Designing a minibinder against a metallo-beta-lactamase domain protein

The target was a metallo-beta-lactamase domain-containing protein from Alphaproteobacteria.

Target sequence: MGEDGAAAGGKYAKLRRREEEARNMNPTEAPKPGFGLQMKGPEVDGHSGVPETVPMEPLKVCFDRQAGNMTVIPLTDGYLDPGFKFLRDIPDENIQLLLKMGHRDGPPRASVNAYAIRVEGKIYLIDTGSGDTMGPTCGRLFESMKAAGMNPAEVEMIMLTHVHPDHSNGLIDLQTGVRMFPNADILLHEKELAHWFDDGEMARADERARVRYFEMGRRQLQPYIDAGRVRTFTEGEILPGIAAVPCPGHTPGHTAYQIGFGPGAILVWGDTVHVQEVQLPFPDVTVIFDWTPEDARASRRKLIEKVVTEGLTVAGAHLHFPGFGNIARNGAGYRLVQKPELLDM

Starting binder, the first template: MSQEEANELLIQVIDEVIEVMKKFKPSDSLKSLIAIVKDKNGNLIKVKVYFLPVAGKLKIVVKLIDENGKENIKFYDKELVKELYEIKKARE

Every structure and binding effect here was predicted by computer, and none was measured.

The first trial made the binder swaps Ser32→Val + Gly56→Lys + Lys74→Arg. Ser32, in strand 1, had no steady target contact, while loop residue Gly56 grazed target Asp89 and Lys74, in strand 4, grazed target Asn330. The variant was predicted to bind tighter than the template and replaced it. The pose shifted, but contacts at these positions stayed as they were, leaving the gain unexplained.

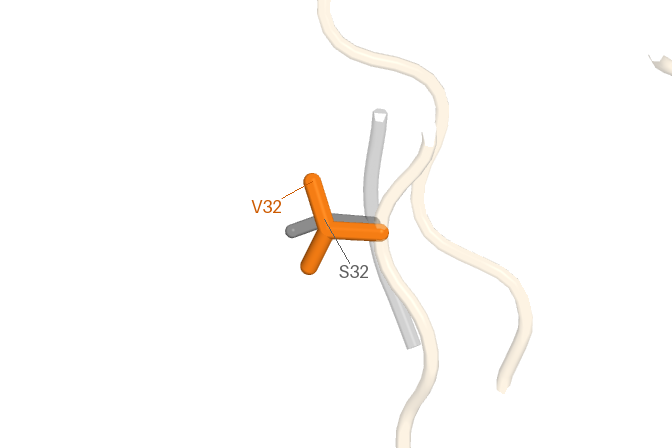
Ser32→Val, with no target residue near enough to draw; close-ups show old side chains in gray, new ones in orange and target residues in blue. Dashes in these pictures mark polar contacts in a single prediction; a bond that most other predictions lack is treated as absent in the text.

Next came Gln3→Trp + Asp77→Val. Gln3, in helix 1, lay against target Gly331 and hydrogen-bonded to its backbone, and loop residue Asp77 touched target Ala332. The predicted outcome for target engagement was a large loss. No reliable pose emerged, though this contact site may suit polar side chains better than hydrophobic ones.

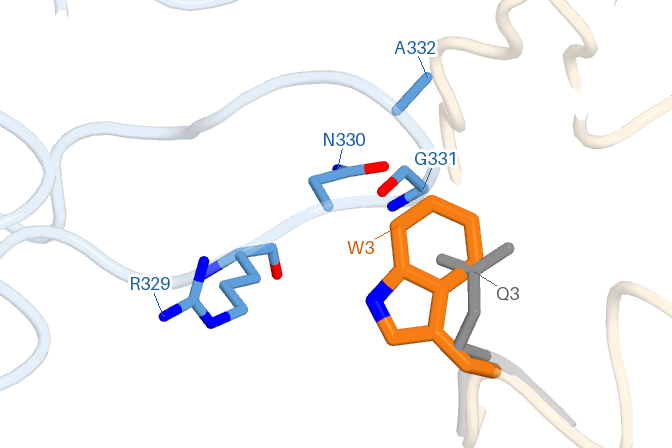
Gln3→Trp, overlaid on the template's pose, beside target Asn330, Gly331 and Ala332.

Trial 3 was Pro53→His + Lys56→Ala. Pro53, in strand 2, made a backbone hydrogen bond to target Asn94, and Lys56 brushed target Asp89. Against the template, the variant was computed to be roughly equivalent, and it was not kept. The bond survived, plausibly because it needed no particular side chain. In a shifted pose, binder Ser29 reached target Pro91, Glu93 and Asn94, while binder Leu30 left target Leu97.

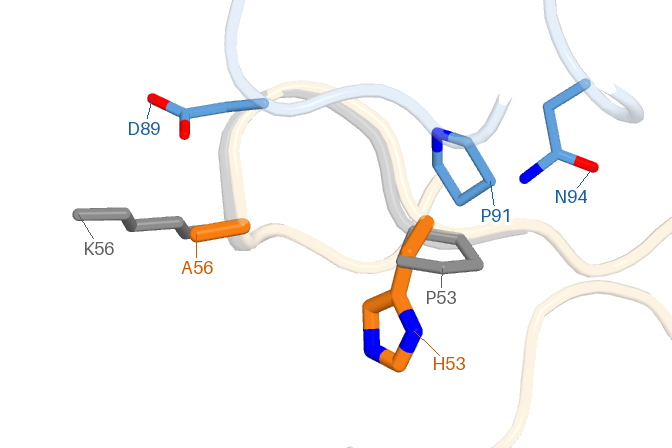
Pro53→His + Lys56→Ala near target Asp89, Pro91 and Asn94.

Trial 4 combined Leu30→Met + Lys56→Gly + Phe75→Tyr. Leu30, in strand 1, rested on target Leu97, and Lys56 skimmed target Asp89. Phe75, in strand 4, lay against target Pro281 and Asn330, with backbone hydrogen bonds to Asn330 and Ala332. This variant was predicted to bind about the same, so the template stayed. Met30 touched target Glu93, binder Leu52 picked up target Leu97, and Gly56 had no steady partner. Tyr75 preserved phenylalanine's contacts, suggesting room for a hydroxyl on the ring.

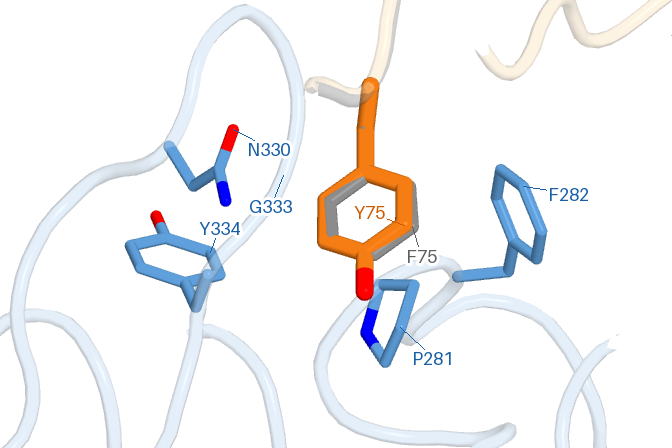
Phe75→Tyr, with the old binder overlaid on the new pose, near target Pro281, Phe282 and Asn330.

Trial 5 was Val61→Ile + Phe75→Gln. Val61, in strand 3, touched target Met101 and Phe282, while Phe75 spanned target Pro281 and Asn330. After these swaps, the binder was expected to bind far more loosely. It could not be placed with confidence. Polar glutamine may be a poor substitute for a ring on this surface, although the larger isoleucine could also have contributed.

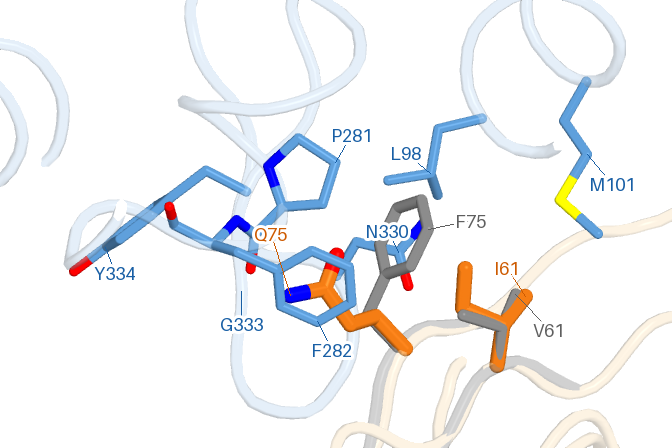
Val61→Ile + Phe75→Gln, overlaid on the template's pose, near target Met101, Pro281, Phe282 and Asn330.

Trial 6 paired Pro53→Ala + Ile60→Tyr. Pro53 had its backbone bond to target Asn94, and Ile60, in strand 3, had no lasting target contact. The modelled binding was tighter than the template's, and both swaps were carried forward. Ala53 kept the bond and added contact with target Pro91, while Tyr60 only grazed target Phe282. As the pose moved, binder Ser29 gained target Pro91 and Glu93, and binder Leu30 lost target Leu97. A similar rearrangement had brought no gain in trial 3, so it was probably not the whole explanation.

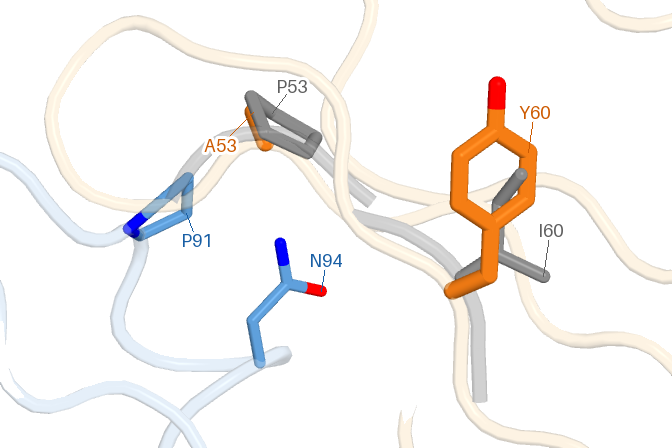
Pro53→Ala + Ile60→Tyr, with target Pro91 and Asn94.

Trial 7 made Tyr50→Asn + Leu52→Phe + Phe75→Ile. In strand 2, Tyr50 covered target Leu97 and Met101, and Leu52 met target Asn94 and Leu97. Phe75 sat on target Pro281 and Asn330. The computed effect on engagement was a large loss. In a shifted pose, Asn50 lost target Met101, Phe52 traded target Leu97 for Leu98 and Phe282, and Ile75 found new neighbors but gave up target Asn330. Removing the rings at 50 and 75 may have cost more than the new contacts repaid.

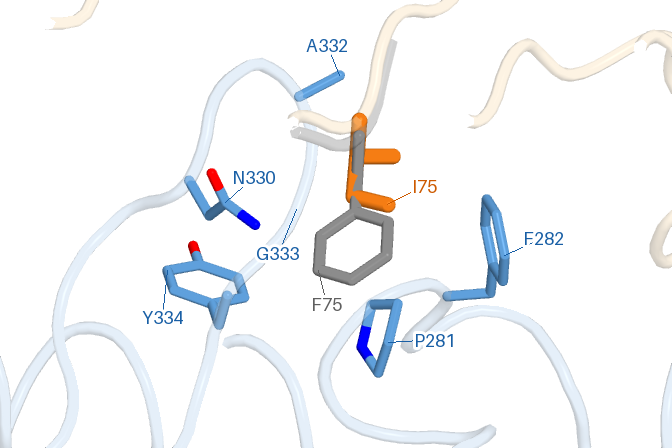
Phe75→Ile among target Pro281, Phe282, Asn330 and Gly333.

Trial 8, Tyr50→Val + Phe75→Ile, replaced the same rings, one on target Leu97 and Met101, the other on target Pro281 and Asn330. Relative to the template, the prediction was far worse. Val50 scarcely reached target Leu97, Ile75 again lacked target Asn330, and binder Gln3 and Leu80 no longer packed against target Gly331. Short, branched side chains probably could not cover what the rings had, though neither swap was tested alone.

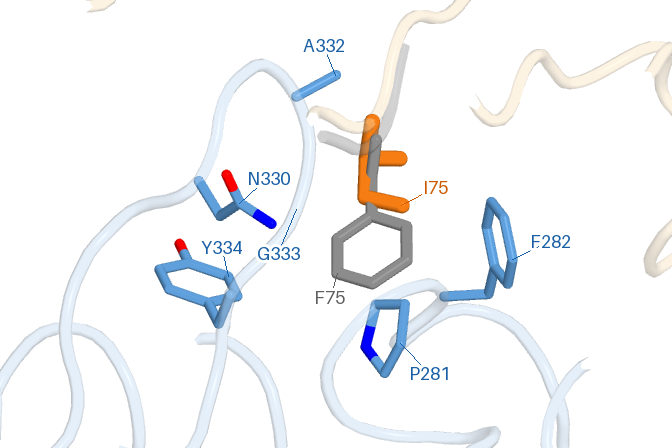
Phe75→Ile beside target Pro281, Phe282, Asn330 and Ala332.

Trial 9 was Leu30→Thr + Tyr50→Phe. Leu30 now lay against target Glu93, and Tyr50 against target Leu97 and Met101. This variant was predicted to bind worse. Phe50 kept both partners and Thr30 hydrogen-bonded to target Glu93 and Asn94, but the pose moved and binder Ser29 lost target Pro91 and Glu93. That disturbance may have outweighed the new bonds.

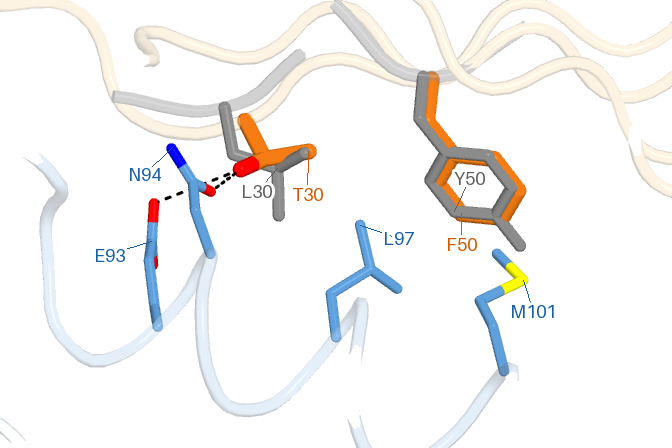
Leu30→Thr + Tyr50→Phe along target Glu93, Asn94, Leu97 and Met101.

Trial 10 combined Ser29→Lys + Ala55→Val + Phe75→Tyr. In the binder's loops, Ser29 engaged target Pro91, Glu93 and Asn94, while Ala55 touched target Asp284 and bonded backbone to backbone with Asp89. Phe75 still met target Pro281 and Asn330. After the swaps, the binder was expected to bind much as before, and the template stood. Tyr75 again preserved the ring's contacts, and Val55 added packing against target Asp89 and Val285. Losing the hydrogen bond from position 29 to target Glu93, and binder Lys57's salt bridge to target Asp284, may have offset that.

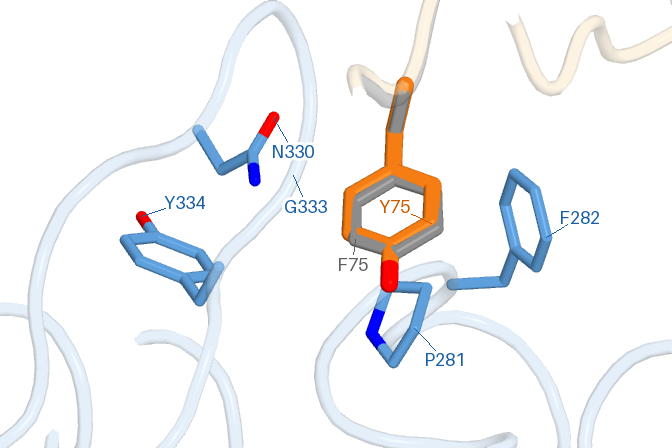
Phe75→Tyr near target Pro281, Phe282 and Asn330.

Trial 11 was Ser29→His + Tyr76→Trp. Ser29 contacted target Pro91, Glu93 and Asn94, while Tyr76, in strand 4, only brushed target Phe282 and Ala332. Predicted binding was far looser than the template's. His29 retained serine's contacts, Trp76 grazed target Ala332, and the shifted pose lost binder Gln3's packing against target Gly331. These small changes did not explain so large a drop.

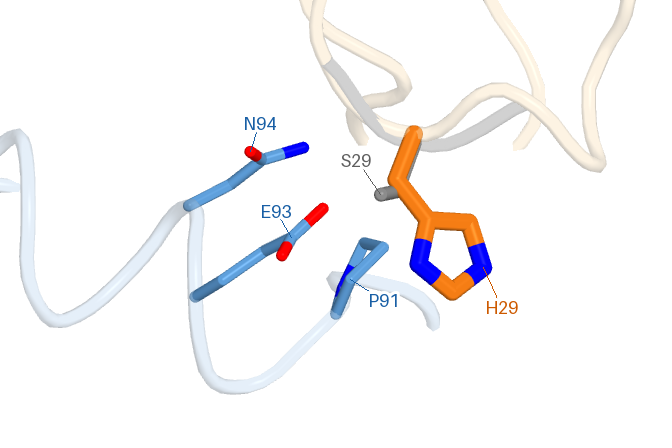
Ser29→His beside target Pro91, Glu93 and Asn94.

Trial 12 made Gln3→Gly + Tyr76→Val. Gln3 hydrogen-bonded to target Gly331, and Tyr76 lightly touched target Phe282 and Ala332. The modelled outcome for engagement was a loss. Gly3 made no steady contact and Val76 skimmed target Ala332. The binder's Lys57 salt bridge and Leu80's contact with target Gly331 also vanished. Glycine probably removed an anchor, but position 76 could share the blame.

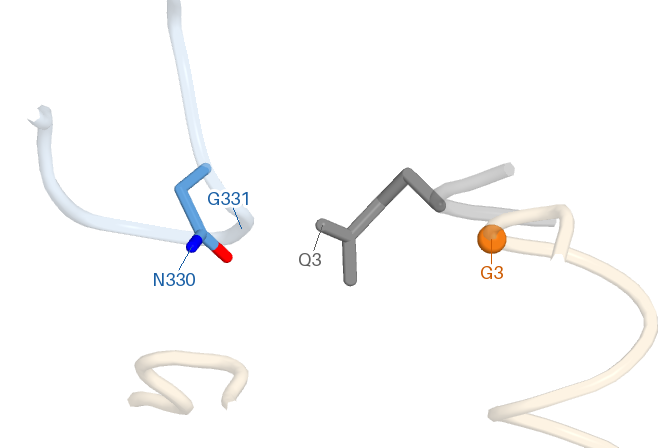
Gln3→Gly near target Asn330 and Gly331.

Trial 13 changed strand 4 with Ile73→Gln + Phe75→Ser. Ile73 rested on target Met101, Phe75 on target Pro281, and both made backbone bonds to target Asn330. Compared with the template, the variant was computed to be far worse. No dependable pose was found, perhaps because two polar side chains removed the hydrophobic packing that supported those bonds.

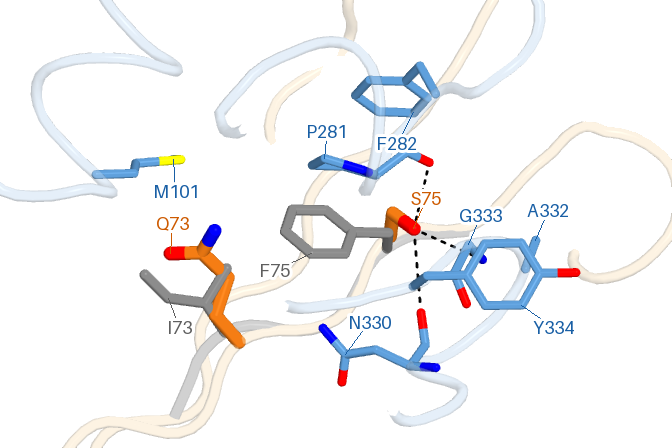
Ile73→Gln + Phe75→Ser, overlaid on the template's pose, near target Met101, Pro281 and Asn330.

Trial 14 was Val13→Ile + Ile34→Glu, in helix 1 and strand 1, where neither old residue steadily touched the target. This variant was predicted to bind better and became the template. The pose shifted, but neither new residue made steady contact, so the cause was unclear and possibly lay within the binder's own fold.

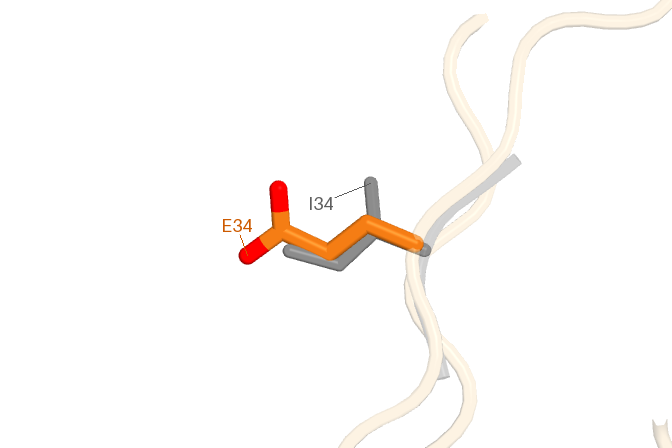
Ile34→Glu, with no target residue near enough to draw.

Trial 15 paired Phe75→Met + Leu80→Gln. Phe75 now touched target Pro281, Phe282 and Asn330, and Leu80, in helix 2, touched target Gly331. After these swaps, the binder was expected to bind more loosely. Met75 kept the packing but lost the backbone bond to target Asn330, and Gln80 moved to target Ala332. The binder's Gln3 packing and Lys57 salt bridge were also lost. Flexible methionine may position the strand less firmly than a ring, though Gln80 may have mattered too.

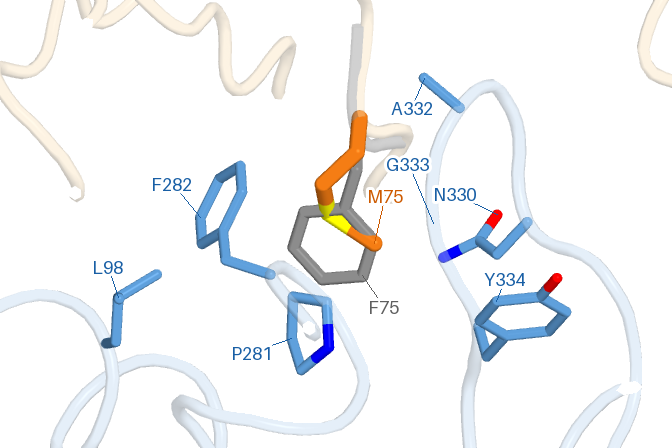
Phe75→Met among target Pro281, Phe282, Asn330 and Ala332.

The best design came from trial 14 and was predicted to bind far better than the start. It carried Val13→Ile + Ser32→Val + Ile34→Glu + Pro53→Ala + Gly56→Lys + Ile60→Tyr + Lys74→Arg.

Final sequence: MSQEEANELLIQIIDEVIEVMKKFKPSDSLKVLEAIVKDKNGNLIKVKVYFLAVAKKLKYVVKLIDENGKENIRFYDKELVKELYEIKKARE

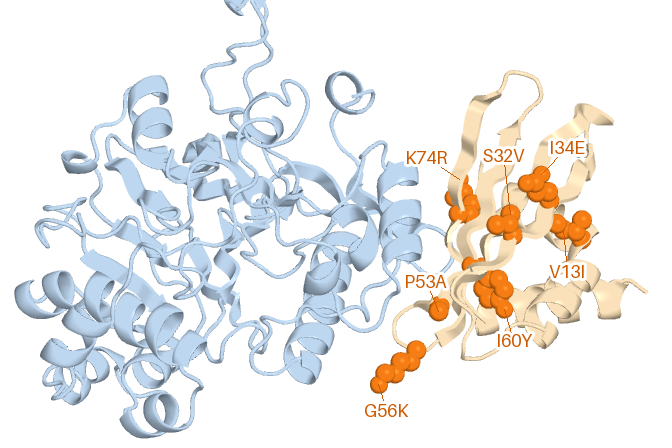
The final complex, with the target in pale blue, the binder in pale orange and side chains changed from the start as orange spheres.

The predictions favored a hydrophobic binder face over target Leu97, Met101, Pro281 and Phe282, supplied by Tyr50, Leu52, Val54, Val61, Ile73 and Phe75. Binder position 75 appeared to need an aromatic ring: tyrosine was tolerated, whereas every variant with glutamine, serine, isoleucine or methionine there fared worse. Around that face, they favored binder Gln3 and Leu80 at target Gly331, Ser29 near target Glu93, Lys57 opposite target Asp284, and backbone hydrogen bonds from binder positions 53, 55, 73 and 75.

The predictions argued against replacing binder Gln3, Tyr50 or Tyr76, or making the hydrophobic face polar. Gains came from swapping side chains that had little or no target contact while leaving that face intact. Because swaps always came in groups, each single-position preference remained an inference.